# Nanobody variants against the RQC P-site tRNA stabilizing factor

The target is the RQC P-site tRNA stabilizing factor from bacteria of the Terrabacteria group, or possibly one domain of it. The site combines a positively charged loop with neighboring strands that offer hydrophobic side chains. The binder is a nanobody of 124 residues.

Target sequence: MRLDKFLKVSRLIKRRTVANEVSDTGRVFVNGNPAKPAKQVKEGDVIRIEYANRAVTAKILKVPANNVSVQEAPTLYEIIE

Starting binder sequence: EVQLVESGGGLVQPGGSLRLSCAASGFTINTITIIGWVRRAPGKGEELVARLDRFSDTTSYADSVKGRFTISADISKNTAYLQMNSLRVEDTAVYYCAKFSFTVDPDDNDISHWGQGTLVTVSS

Predicted starting complex, target first:
């Protein structure tokens, strides 16, 4: 799954414009490397997002085939730290 | 399963104070938790009264309650609170605890879980 789609379906970043902005400015990392929106992500990948002087690190637990509910979205990842 | 159980509602005179509690279970209040209070008064729509965003370390309040209400959380008790001071008749409503879905871009407030509500009546 594309990184930008995963960020949307997981609700880690809700607005597409913000997802594109943070990815294009090198504020999203996959396994420690800056990643573009088109980067393919999979289960076990570690995403780090820097936004508003804060950071969140999440391990991908599941990559869904389709959109998920607001209740299911947090089950797709595990927060690290 | 995620549950939110409100308590502390009741009858109070104008100018009085109440503290509402929201006991959380099925998740731990942590650094990405976003939790708040929504009220419904008879004949009126929903109003987001207070919101605590632990990720951004911010709180926000409806203009109608600023300076009178304070949201907080006690991590050791896994409980959020709404301290309501200088209560007015207009504050009469059912108050609901709400858990918001986490996002890093906080301009959107999708509520993932609701409590059952606690009635607050402000009357002399």
């Amino acid at each position: 799954m594309r990184l930008d789609k995963f960020l949307k379906v997981s609700r880690l970043i809700k607005r597409r414009t913000v997802a594109n902005e943070v990815s294009d400015t090198g504020r999203v990392f996959v396994n420690g490397n800056p990643a573009k929106p088109a980067k393919q992500v999979k289960e076990g990948d570690v995403i780090r997002i820097e936004y508003a002087n804060r950071a969140v690190t999440a391990k991908i637990l599941k990559v869904p085939a389709n959109n998920v509910s607001v209740q299911e979205a947090p089950t797709l990842y595990e927060i690290i730290e | 399963e995620v549950q939110l159980v409100e308590s502390g509602g009741g009858l109070v005179q104008p100018g009085g104070s109440l503290r509402l509690s929201c006991a959380a279970s099925g998740f731990t209040i942590n650094t990405i938790t976003i939790i708040g209070w929504v009220r419904r008064a008879p004949g009126k729509g929903e109003e987001l009264v207070a919101r605590l965003d632990r990720f951004s370390d911010t709180t926000s309040y409806a203009d109608s309650v600023k300076g009178r209400f304070t949201i907080s959380a006690d991590i050791s008790k896994n409980t959020a609170y709404l301290q309501m001071n200088s209560l007015r008749v207009e504050d009469t409503a059912v108050y609901y605890c709400a858990k918001f879905s986490f996002t890093v871009d906080p301009d959107d407030n999708d509520i993932s879980h609701w409590g059952q509500g606690t009635l607050v009546t402000v009357s002399s």

Numbering runs sequentially along each chain, not by an antibody scheme. The binder's CDR3 loop lies along the target loop from Arg11 to Arg15 and reaches target Val70 and Gln71. CDR2 meets target Arg54 and Val56, while CDR1 meets target Ile79.

All structures and binding effects here are computed rather than measured, and may be mistaken. Each variant makes substitutions in the template, meaning the best binder so far.

## The middle of CDR3

Binder Phe102 rests against target Leu12. What does F102W do to the binder's affinity for the target?

Result: It sharply lowers predicted affinity, and the template stays. No reliable bound structure emerges, though the larger ring may be hard to fit.

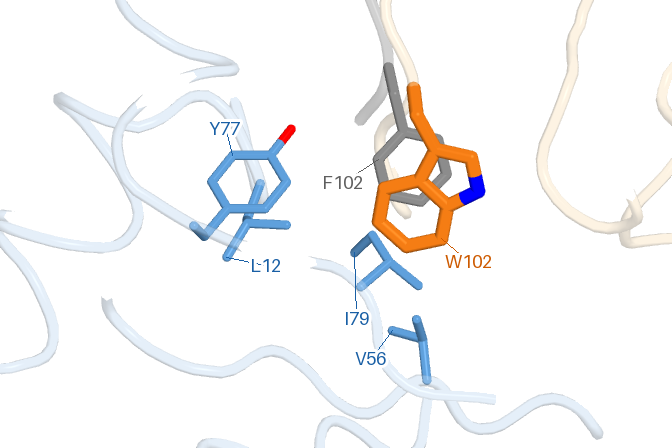
F102W near target Leu12, Val56, Tyr77 and Ile79, with the old side chain gray, the new one orange and target residues blue. The close-ups each come from a single predicted structure, whose polar contacts are dashed; the text follows the consensus of the predictions, so the two can differ.

Binder Asp105 forms a salt bridge with target Arg15, hydrogen-bonds to the backbone of Lys14 and Arg15, and touches Val18. Would F102P/D105G, which also replaces the ring on target Leu12, bind weaker than the template, or stronger?

Result: Much weaker, the prediction says, with no dependable placement on the target. Both substitutions remove contacting groups and could reshape the loop, so neither can be blamed alone.

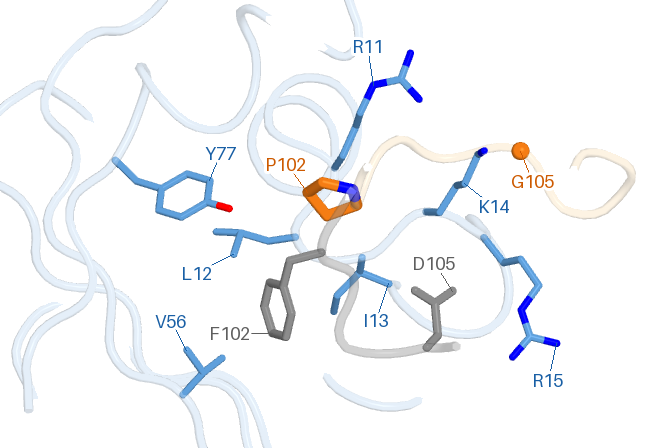
F102P/D105G laid onto the template's pose, with target Arg11 to Arg15, Val56 and Tyr77.

## CDR2 and CDR3

Binder Ser56 only grazes target Arg54. Does the S56Y variant retain less affinity than the template?

Result: No, it is predicted to hold more and becomes the template. Tyr56 lies against target Arg54 and makes a backbone hydrogen bond to it, while binder Thr103 gains contact with target Lys14. The ring probably gives the long arginine side chain a surface that serine cannot offer.

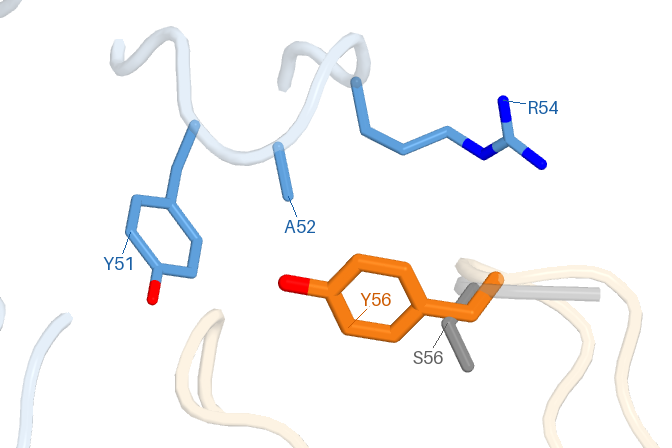
S56Y beside target Tyr51, Ala52 and Arg54.

Binder Pro106 makes only faint contact with target Arg15 and Tyr51. What does P106E do to affinity?

Result: It lowers computed affinity greatly, leaving the bound position uncertain. Such faint contacts do not explain the loss. Proline restricts the backbone, so it may hold CDR3 in shape.

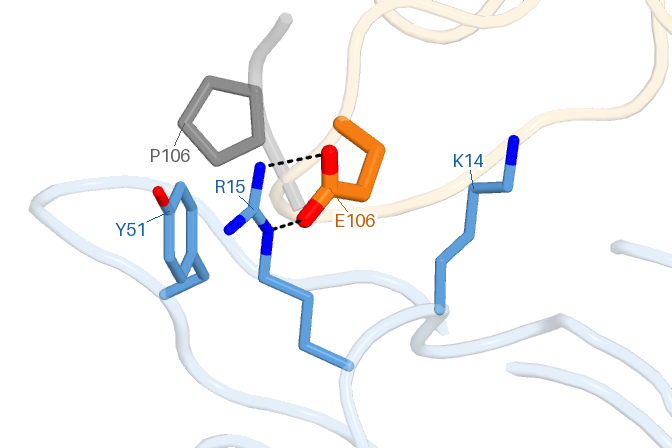
P106E beside target Lys14, Arg15 and Tyr51.

Binder Phe55 covers target Arg54, Ala55 and Val56, with a backbone hydrogen bond to Arg54. Binder Ser112 touches target Val70 and makes a backbone hydrogen bond to Gln71. Would F55Y/S112L bind weaker than the template, or stronger?

Result: Far weaker, by prediction, and no trustworthy complex forms. The added hydroxyl, the bulkier leucine or both could be responsible.

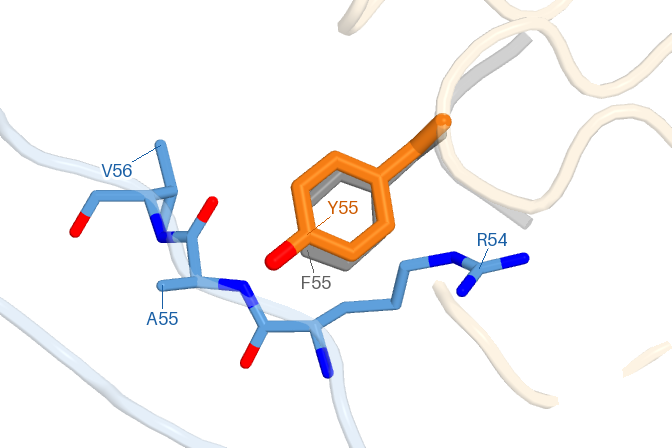
F55Y laid onto the template's pose, with target Arg54, Ala55 and Val56.

## CDR3 along the target's loops

Binder Thr103 sits against target Arg11 and Lys14. Does the T103E variant retain less affinity than the template?

Result: Yes, it is expected to retain far less, and it cannot be placed with confidence. An acid looks well matched to two basic neighbors, but glutamate may be too long, or its charge poorly placed so near the target backbone.

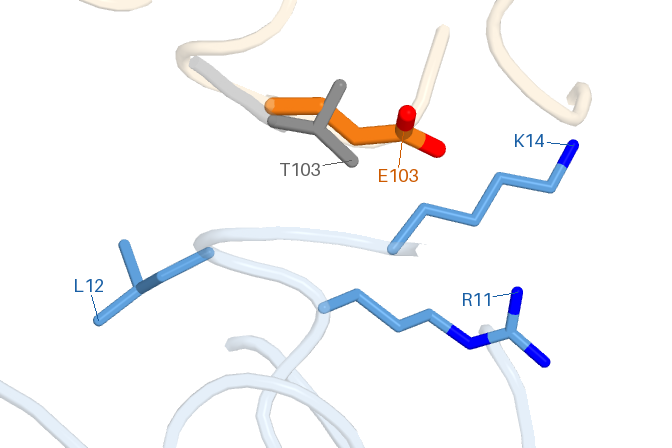
T103E beside target Arg11, Leu12 and Lys14.

Binder Ser112 still contacts target Val70 and Gln71. What does S112T do to affinity?

Result: Nothing meaningful; predicted affinity holds steady, and the template keeps serine. Threonine makes the same contact and backbone hydrogen bond, so its extra methyl group seems to add little.

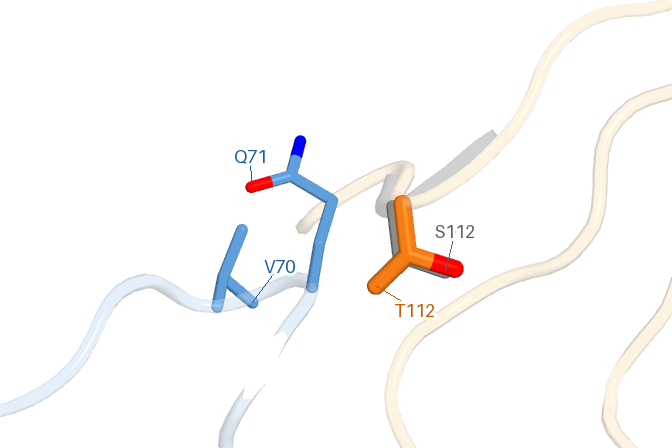
S112T beside target Val70 and Gln71.

Would T103N, which puts a neutral amide in place of the binder threonine touching target Arg11 and Lys14, bind weaker than the template, or stronger?

Result: Probably neither; the two are modelled as roughly equal, and threonine stays. Asn103 touches target Lys14 and hydrogen-bonds to its backbone, and binder Asp108 gains a salt bridge with target Arg15. However, binder Asp105 loses its packing against target Lys14 and its hydrogen bonds to that loop's backbone, so gains and losses may cancel.

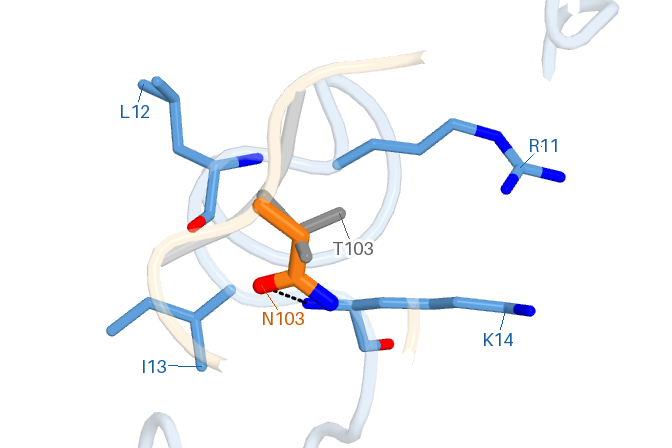
T103N beside target Arg11, Leu12, Ile13 and Lys14.

Binder Ser101 scarcely reaches target Val70. Does the S101V variant retain less affinity than the template?

Result: No, its computed affinity is higher, and it becomes the template. Val101 nestles against target Val70 and Arg11. Its branched, nonpolar side chain likely fills space that serine leaves open.

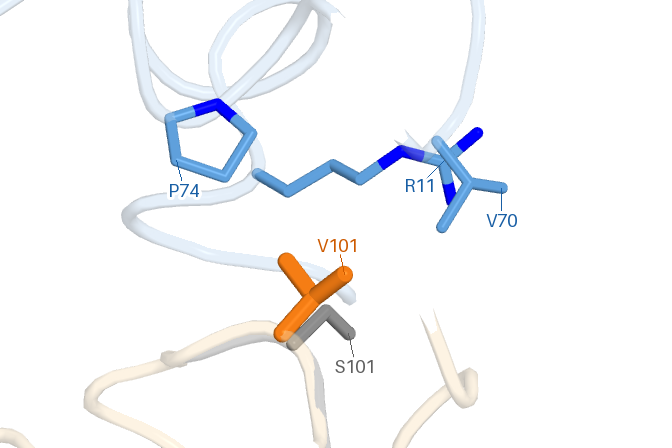
S101V beside target Arg11, Val70 and Pro74.

## CDR1 and the target's strands

Binder Thr31 has no steady target contact, while its neighbor Ile32 touches target Ile79. What does T31R/I32F do to affinity?

Result: It raises predicted affinity, and both substitutions enter the template. Arg31 forms a salt bridge with target Glu81, and Phe32 spreads across target Val56, Ile79 and Glu81. Binder Phe102 now reaches Ile79 too. Binder Thr103 trades packing against target Arg11 for hydrogen bonds to the backbone of Arg11 and Leu12, while binder Asp105 lets go of target Lys14. Charge pairing and broader packing may both help, but their shares cannot be separated here.

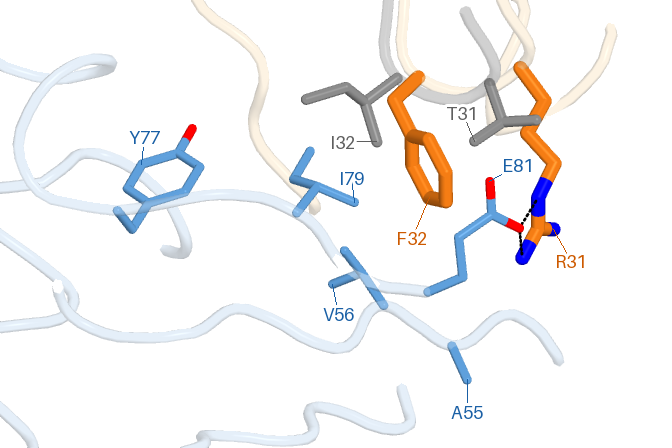
T31R/I32F beside target Ala55, Val56, Tyr77, Ile79 and Glu81.

Binder Phe32 now spans target Val56, Ile79 and Glu81. Would the F32R variant bind weaker than the template, or stronger?

Result: Weaker, according to the prediction. Arg32 touches only target Ile79, which binder Phe102 no longer reaches. The arginine forms no salt bridge with target Glu81, and its charge probably suits this largely nonpolar patch poorly.

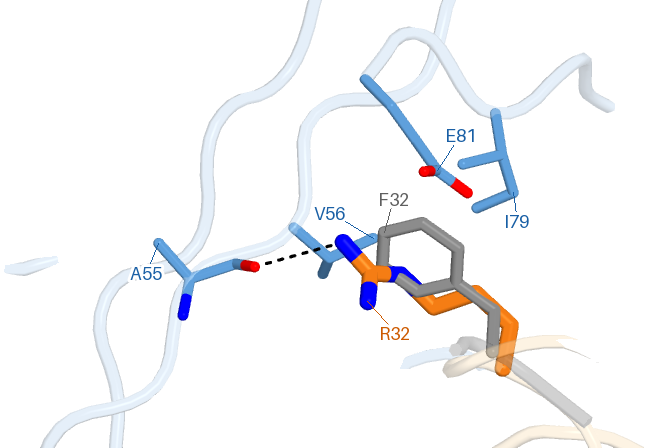
F32R beside target Ala55, Val56, Ile79 and Glu81.

In this template, binder Phe102 contacts target Leu12, Val56 and Ile79. Does F102W retain less affinity in this setting?

Result: Yes, it is predicted to retain less. Trp102 keeps target Val56 and Ile79 but loses Leu12. Binder Asp105 gains contacts, yet CDR2 loosens: Phe55 leaves target Ala55, and Tyr56 and Asp57 lose their hydrogen bond and salt bridge, respectively, to target Arg54. The larger ring may shift how the whole binder sits.

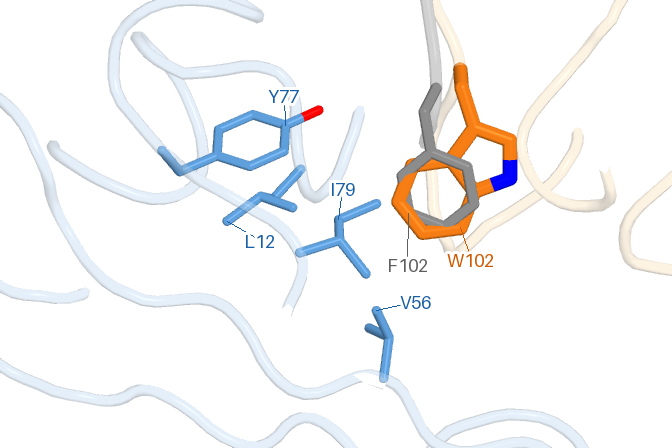
F102W beside target Leu12, Val56, Tyr77 and Ile79.

What does F32L, which replaces the binder's ring on target Val56, Ile79 and Glu81 with a smaller nonpolar group, do to affinity?

Result: It lowers modelled affinity, so Phe32 stays. Leu32 keeps target Val56 and Ile79 but misses Glu81, which binder Arg31 now leans against. Binder Phe102 loses target Ile79, and binder Tyr56 loses its hydrogen bond to target Arg54. Hydrophobicity alone appears insufficient without the ring's breadth.

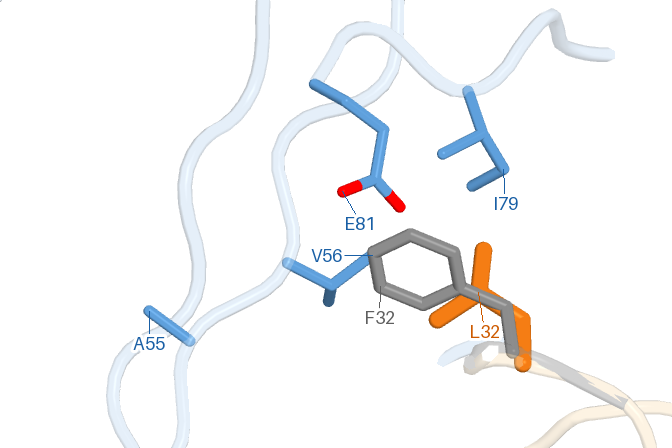
F32L beside target Ala55, Val56, Ile79 and Glu81.

## CDR3 around target Ile13 and Lys14

Binder Val104 shares a backbone-to-backbone hydrogen bond with target Leu12 and sits among Ile13, Ile49 and Tyr51. Would the V104I variant bind weaker than the template, or stronger?

Result: Probably neither; predicted binding is about equal, and valine stays. Ile104 keeps the hydrogen bond and exchanges target Ile49 for Val18, which binder Asp105 also comes to touch. The pocket seems to accept either branched hydrophobic residue.

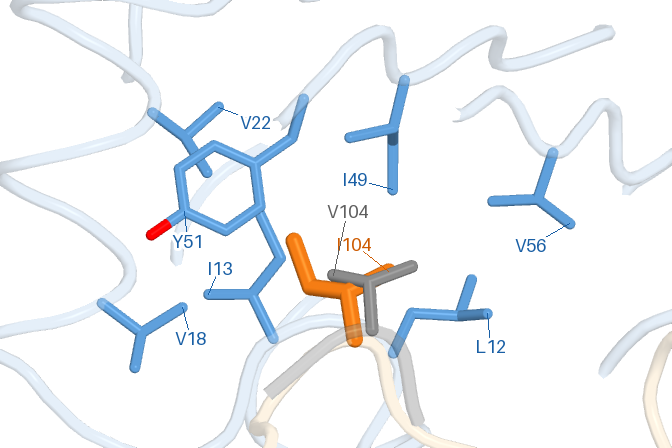
V104I among target Leu12, Ile13, Val18, Ile49 and Tyr51.

Binder Asp108 lies against target Lys14 and forms a salt bridge with it. Does the D108G variant retain less affinity than the template?

Result: No, it is expected to retain about the same, and the template is unchanged. Gly108 only brushes target Lys14, and binder Ser112 loses its hydrogen bond to target Gln71. The salt bridge may be dispensable because binder Asp110 also pairs with that lysine.

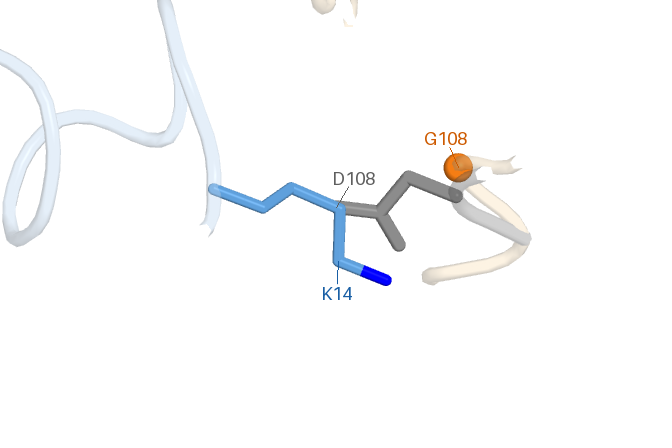
D108G beside target Lys14.

What does V104T, which puts a hydroxyl where the binder's valine meets target Ile13, Ile49 and Tyr51, do to affinity?

Result: It lowers predicted affinity steeply. Thr104 keeps the backbone pairing and adds hydrogen bonds to target Tyr51 and the Leu12 backbone, but loses Ile13 and Ile49. Binder Phe55 gains contact with target Tyr51, while binder Asp105 stops packing against target Arg15. Threonine is close to valine in shape, so polarity is the likely cost, and the new hydrogen bonds apparently do not repay it.

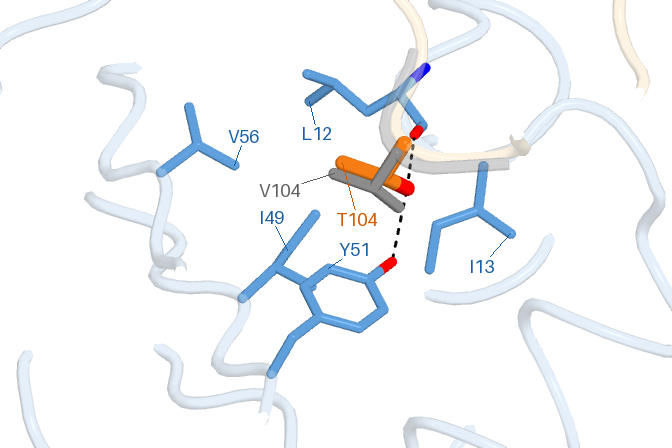
V104T among target Leu12, Ile13, Ile49, Tyr51 and Val56.

## The whole interface

The best design of the series carries T31R/I32F/S56Y/S101V. It is predicted to bind far better than the start, with a confidently modelled interface.

Final binder sequence: EVQLVESGGGLVQPGGSLRLSCAASGFTINRFTIIGWVRRAPGKGEELVARLDRFYDTTSYADSVKGRFTISADISKNTAYLQMNSLRVEDTAVYYCAKFVFTVDPDDNDISHWGQGTLVTVSS

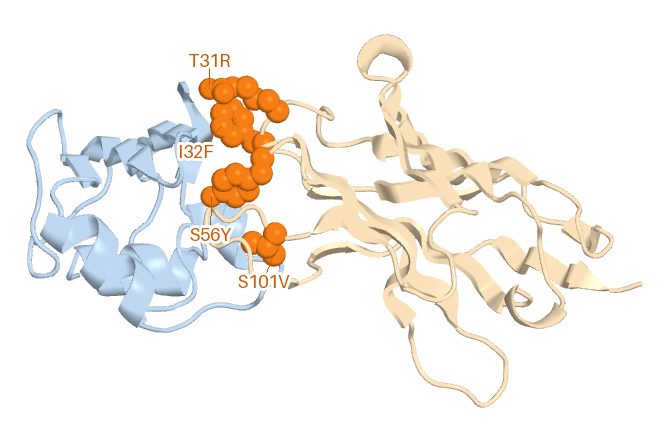
The final complex, with the target pale blue, the binder pale orange and side chains that differ from the start as orange spheres.

What does this target want from a binder? The predictions favor closely fitted nonpolar side chains in CDR3: valine at 101 against target Arg11, Val70 and Pro74, phenylalanine at 102, and valine or isoleucine at 104, backbone-paired with target Leu12. On the target's strands they favor rings, with binder Phe32 over target Val56 and Ile79, and binder Phe55 and Tyr56 along target Arg54.

Complementary charges surround this core. Binder Arg31 pairs with target Glu81, binder Asp57 with target Arg54, and CDR3 aspartates with the basic loop, although binder Asp108 appears expendable. Small, neutral polar residues suit binder positions 103 (threonine or asparagine) and 112 (serine or threonine).

The predictions disfavor tryptophan at binder position 102, polar threonine at 104, and arginine or leucine at 32. They also disfavor glutamate in place of binder Thr103 or Pro106, despite the target's positive charges nearby.